Side-chain changes in a nanobody against a Prochlorococcus nuclease

A proline sits between two lysines on a strand of our target, a nuclease from Prochlorococcus. Its ring offers a small nonpolar surface flanked by positive charge, and we are going to follow a nanobody modelled against this site. Every structure and every verdict here comes from computation, with nothing measured at the bench.

Here is the target: MNKFFTKILILLASLFWFHSGVDAAEILQVTSSSVLLIGDHNRTYTVKLACTEITPDLEEESLKWLKKQLPRHTKVNLKPKGSVNGVLVAKVIPFDSEIDITEKYINEGLATNKC

And here is the starting nanobody: ELQLVESGGGLVQAGGSLTVSCAASGFTDDILFEGWSRQAPGKERELVAYITSSGSTDYEDTVKGRFTISRDNAKNTLYLQMNSLKPEDTAMYYCARWVLRGGFQEYWGQGTQVTVSG

Numbering runs sequentially along each chain, without an antibody scheme. At the start, the binder's F33, L47 and Y50 surround that proline, the target's P80, while its D58 and E60 pair with the target's K79 and K81. CDR1 and CDR3 share the target's R43 and Y45, and CDR3 also reaches its S83, G86 and L88. We compare each variant with the parent sequence, meaning the best design so far.

We begin in CDR2 with Y50→N, which is predicted to be neutral. Tyrosine lies against the target's K79 and P80 and hydrogen-bonds to the backbone of its L78, whereas asparagine keeps only P80. The binder's L47 also leaves P80, but its D58 gains a salt bridge to the target's K81, perhaps compensating. The parent sequence stays.

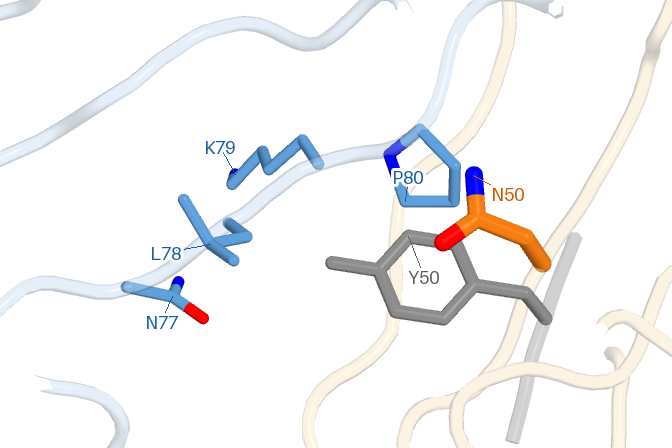
Y50→N, with the old side chain in gray, the new one in orange, and target residues L78, K79 and P80 in blue. In every panel, a dashed line is a polar contact in that particular model; the discussion ignores those that don't recur across predictions.

In CDR3, F104→N is disfavored by the calculation. Phenylalanine covers the target's S83, G86 and L88, and with asparagine the model cannot place the binder reliably. Lost nonpolar contact is a plausible cause, and we leave the change behind.

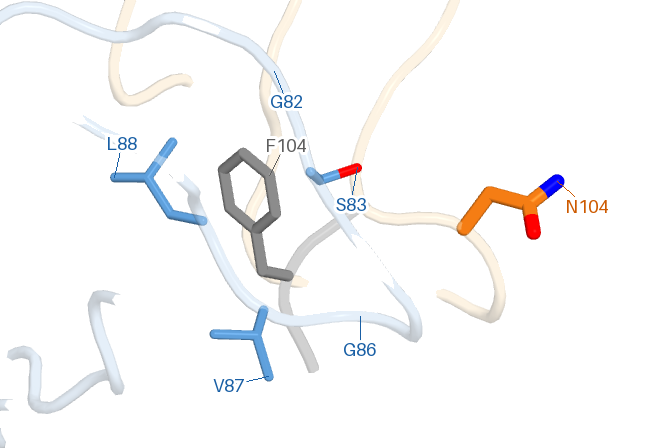
F104→N, laid onto the earlier design's pose, near target residues S83, G86 and L88.

S54→N, in CDR2, leaves predicted binding about the same. Asparagine keeps serine's contact with the target's D23 and adds a hydrogen bond to its backbone, while the binder's E60 loses its salt bridge to the target's K81. The effects may cancel, and serine stays.

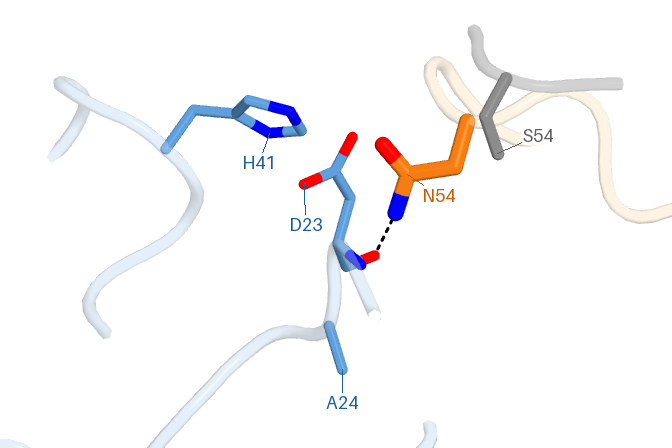
S54→N beside target residues D23, A24 and H41.

With L100→T in CDR3, the calculation shows no real preference. Leucine rests against the target's R43 and Y45, which the shorter threonine hardly reaches. The binder's L32 and E60 also lose their links to the target's R43 and K81, respectively. The contacts do not explain why this is tolerated, and we keep leucine.

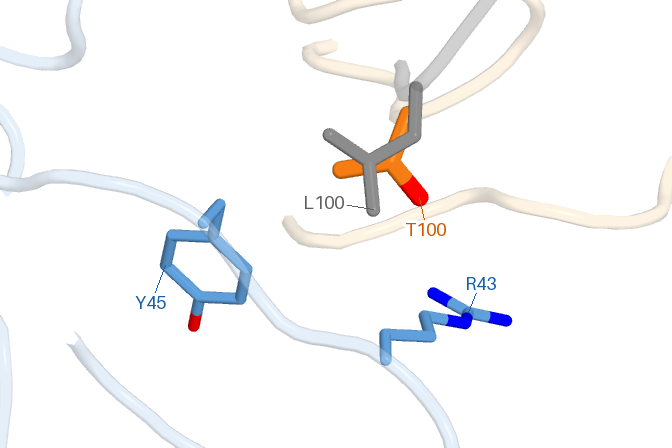
L100→T with target residues R43 and Y45.

F104→L is expected to give a much stronger binder. Leucine keeps the ring's contacts with the target's G86 and L88 but leaves its S83, which now hydrogen-bonds to the binder's W98. A smaller side chain may let CDR3 settle better, even though the binder's L32, L47 and Y50 each give up an interaction. This variant becomes the parent sequence.

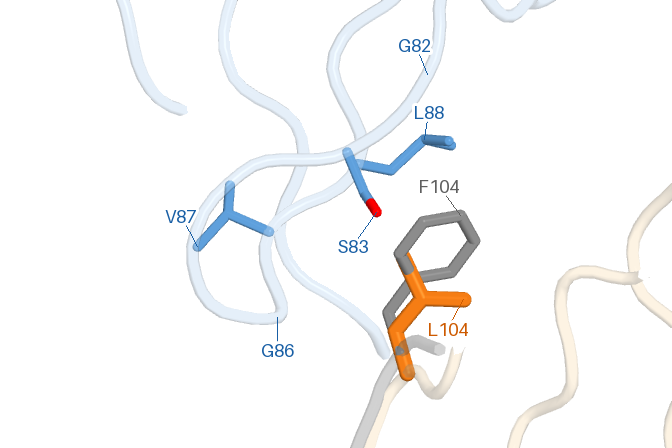
F104→L among target residues S83, G86 and L88.

In CDR1, F33→W is predicted to be strongly deleterious. Either ring contacts the target's P80 and L88, but the binder's W98 loses its hydrogen bond to the target's S83. The bulkier indole may disturb its neighbors, and phenylalanine is retained.

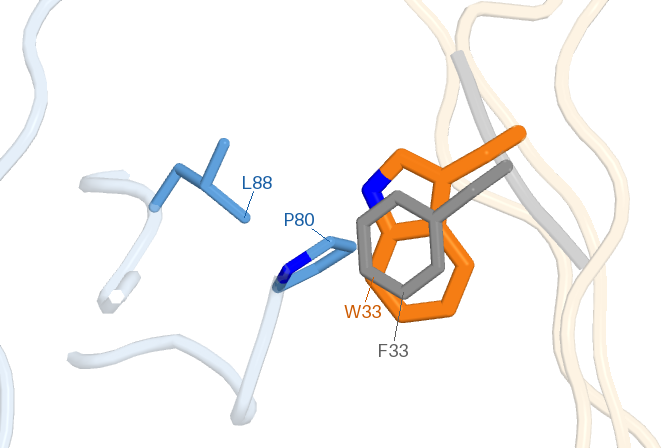
F33→W with target residues P80 and L88.

Nearby, D30→G comes out neutral in the prediction. Aspartate forms a salt bridge with the target's R43 in this parent sequence, and glycine only grazes that residue. The bridge seems to add little, as is common for ion pairs exposed to water. The change is not kept.

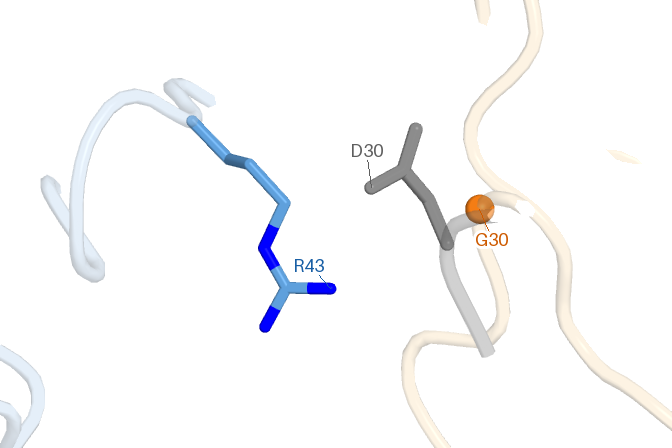
D30→G next to target residue R43.

D58→E, in CDR2, makes the nanobody much less likely to bind, by the model. Both acids form a salt bridge with the target's K79, glutamate also leans against it, and the binder's S53 gains a hydrogen bond to the target's R43. These contacts do not account for the drop. The extra length may fit poorly, and aspartate stays.

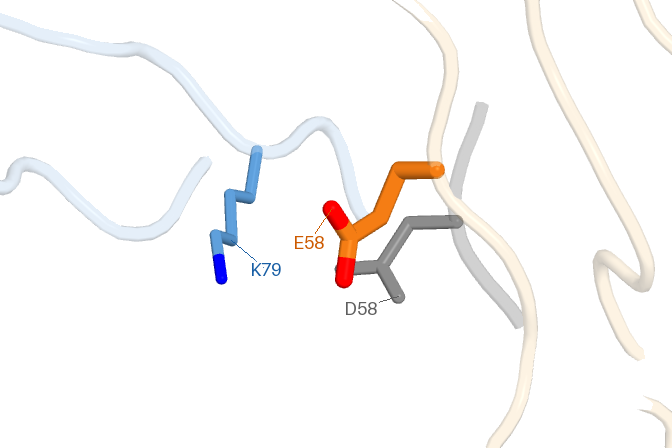
D58→E next to target residue K79.

The calculation strongly disfavors E106→Q in CDR3. Glutamine hydrogen-bonds to the target's S83 just as glutamate does, and the binder's L47, Y50 and S53 even gain interactions. The contacts leave this unexplained, although losing negative charge could matter near a lysine-rich surface. We keep glutamate.

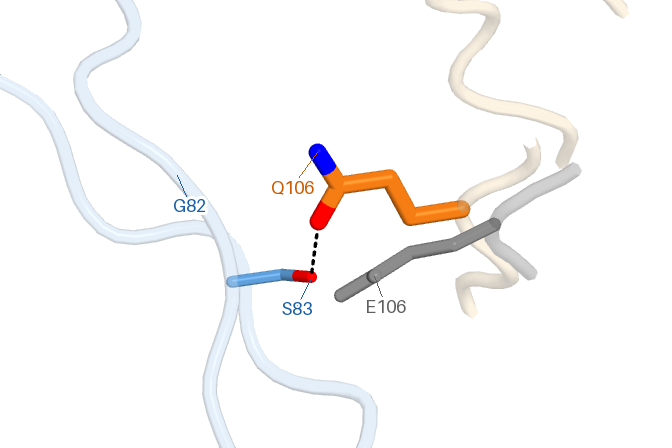
E106→Q beside target residues G82 and S83.

Now take L32→F in CDR1 together with L100→D, a pair expected to give a much weaker binder. The pose shifts, and phenylalanine keeps leucine's contact with the target's Y45 while adding its L88. Aspartate forms a salt bridge with the target's R43 but abandons Y45. We cannot assign the loss to either change, and neither goes forward.

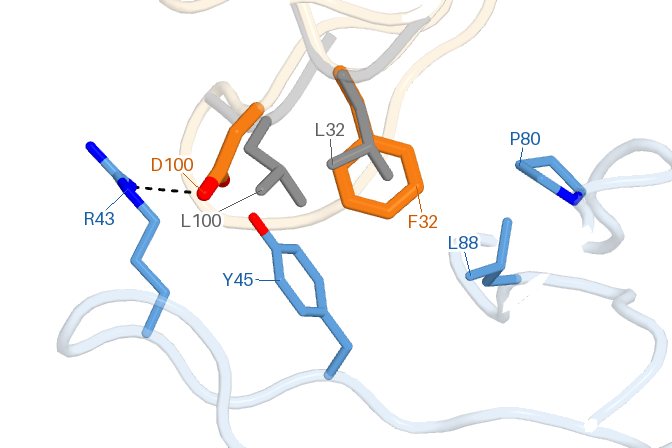
L32→F and L100→D, with the old binder laid onto the new pose, near target residues R43, Y45, P80 and L88.

W98→L, in CDR3, is predicted to be highly deleterious. Tryptophan lies over the target's G82 and hydrogen-bonds to its S83, while leucine merely brushes its L88 in a shifted pose. Glycine leaves the strand's backbone exposed, and a broad, flat indole probably suits that surface. Tryptophan remains.

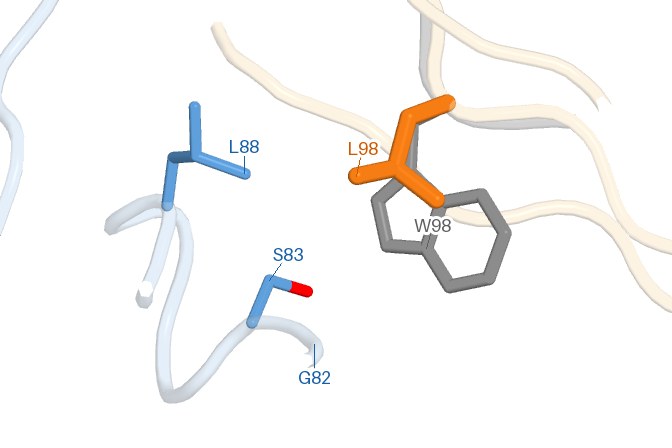
W98→L with target residues G82, S83 and L88.

L104→T is about as likely to bind as the parent sequence, by the model. Threonine retains contact with the target's L88, and its backbone now hydrogen-bonds to that of the target's G86. The pose moves, so the binder's W98 and E106 lose their bonds to the target's S83, while its F33, L47 and Y50 gain interactions around the target's L78 and P80. This looks like an even trade, and leucine stays.

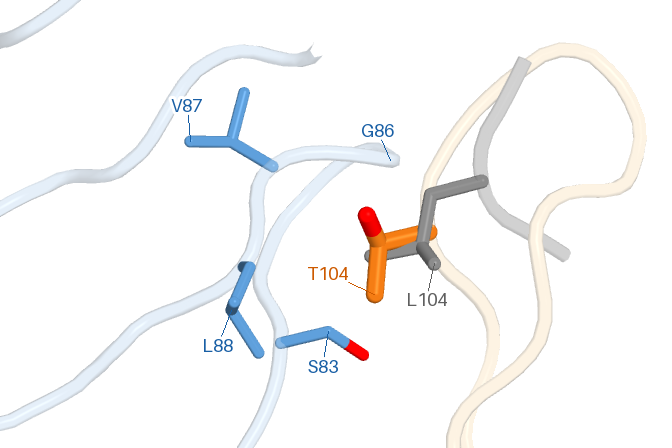
L104→T among target residues S83, G86 and L88.

Back in CDR1, D30→Y is favored by the calculation. Tyrosine replaces the salt bridge to the target's R43 with contact against both R43 and the target's H41, and it hydrogen-bonds to the histidine. Since glycine is tolerated here, the gain plausibly comes from the ring's added surface at little cost from lost charge. Y30 joins the parent sequence.

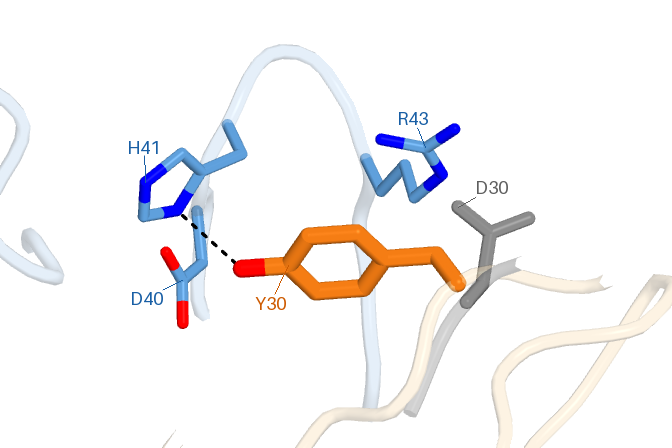
D30→Y beside target residues D40, H41 and R43.

Combining Y50→W with W98→R makes binding far less likely, by the model. In the parent sequence, tyrosine meets the target's P80 and tryptophan its G82 and S83, but the variant has no dependable arrangement to inspect. The earlier leucine result makes the loss of W98 a suspect, though this pair cannot isolate it. Both changes are dropped.

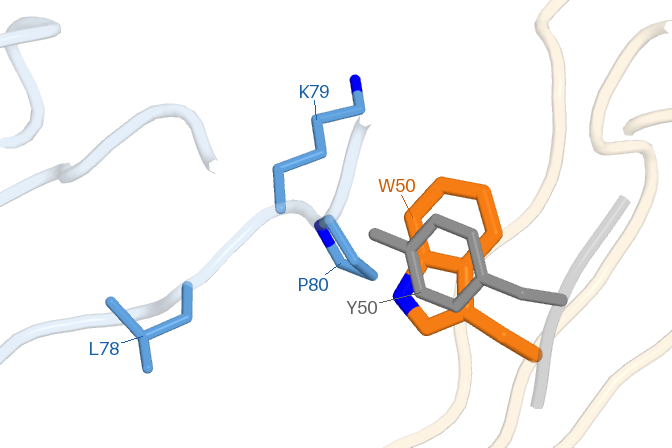
Y50→W with target residues L78, K79 and P80.

L32→N is expected to weaken binding greatly. Leucine sits against the target's Y45, and with asparagine the model finds no convincing placement for the binder. A polar amide is probably a poor substitute for hydrocarbon beside that ring, and we retain leucine.

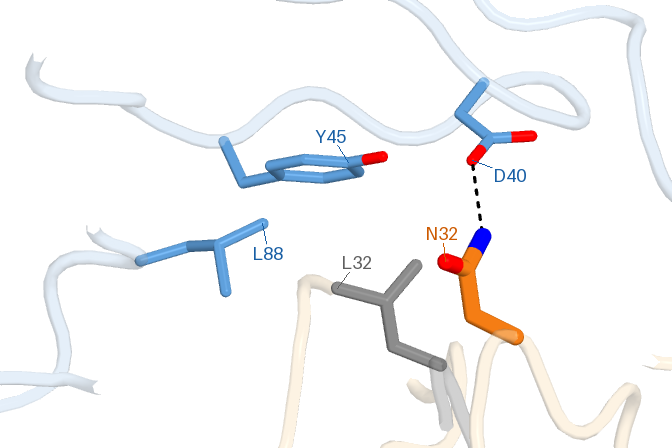
L32→N with target residues D40, Y45 and L88.

Y50→L and W98→Y together are heavily disfavored by the calculation. Leucine preserves the contact with the target's P80, but the new tyrosine scarcely meets its G82 and S83, which tryptophan engages. That suggests not every aromatic ring serves at position 98, although either change could contribute. Neither is kept.

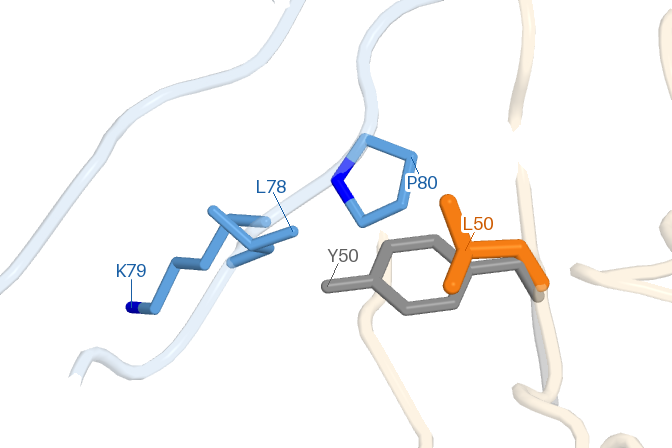
Y50→L near target residues L78, K79 and P80.

For L100→N, the prediction is sharply deleterious. Asparagine keeps contact with the target's R43 and adds a hydrogen bond to the backbone of its T44, but loses its Y45. Threonine is tolerated with only a faint touch there, in an earlier parent sequence, so the cost may reflect the more polar amide or the changed surroundings. Leucine stays.

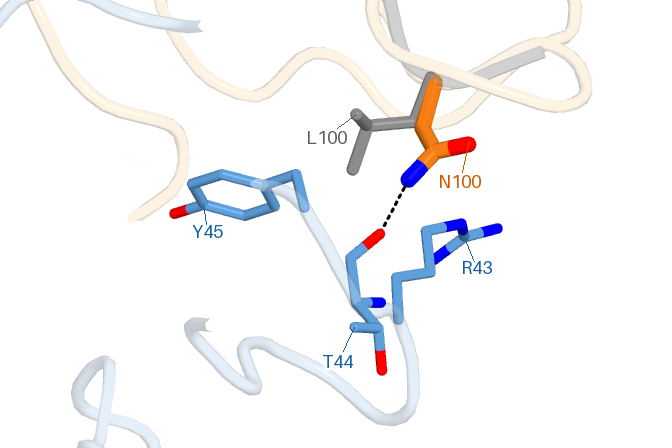
L100→N alongside target residues R43, T44 and Y45.

Y50→P with L100→Y is predicted to be beneficial. The new tyrosine keeps leucine's contacts with the target's R43 and Y45 and adds a hydrogen bond to the backbone of its T44. Proline largely withdraws from the target's P80, which the binder's T52 now meets, and the binder's F33 extends to the target's G82. Meanwhile, the binder's Y30 loses the target's H41, and its D58 touches the target's K79 without a salt bridge. Y100 offers an appealing explanation, but neither change is tested alone. Both are carried forward.

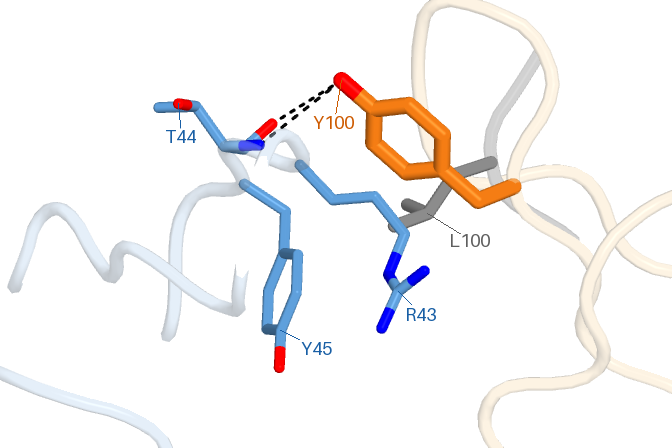
L100→Y alongside target residues R43, T44 and Y45.

That variant is the best of the series. It carries D30→Y, Y50→P, L100→Y and F104→L, has a confidently modelled interface, and is expected to be a much stronger binder than the start.

Here is its sequence: ELQLVESGGGLVQAGGSLTVSCAASGFTDYILFEGWSRQAPGKERELVAPITSSGSTDYEDTVKGRFTISRDNAKNTLYLQMNSLKPEDTAMYYCARWVYRGGLQEYWGQGTQVTVSG

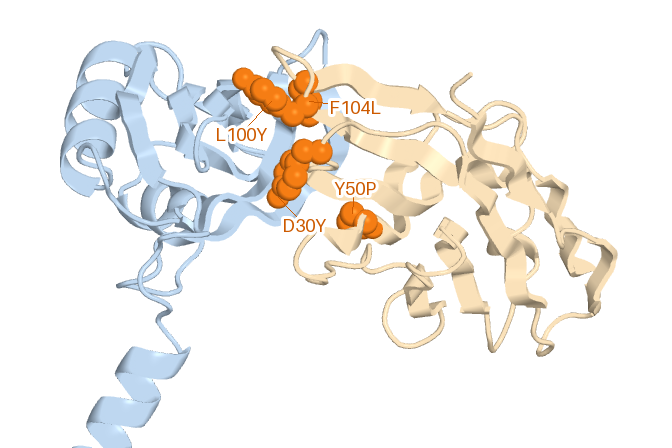
The whole final complex, with the target in pale blue, the binder in pale orange, and side chains that differ from the start as orange spheres.

So what does this target want from a binder? Along the target's stretch from P80 to L88, the predictions favor hydrophobic side chains of well-matched size. That means phenylalanine at binder position 33, tryptophan at 98 over the target's G82 and S83, and leucine at 104, where threonine does about as well. Around the target's R43 and Y45, they favor leucine at binder position 32 and tyrosine at 30, with tyrosine at 100 supported only in company with proline at 50.

They also favor keeping particular acids on the binder. D58 ends up touching the target's K79 and pairing with its K91, and E106 hydrogen-bonds to the target's S83. The binder's E60 pairs with the target's K81, though no variant tests it directly.

What the predictions warn against is asparagine at binder positions 32, 100 or 104, a larger ring at 33, replacing W98, lengthening D58 or neutralizing E106. Several strongly disfavored variants gain a hydrogen bond or salt bridge, so judge each new polar contact together with the shape, charge and nonpolar contact that change along with it.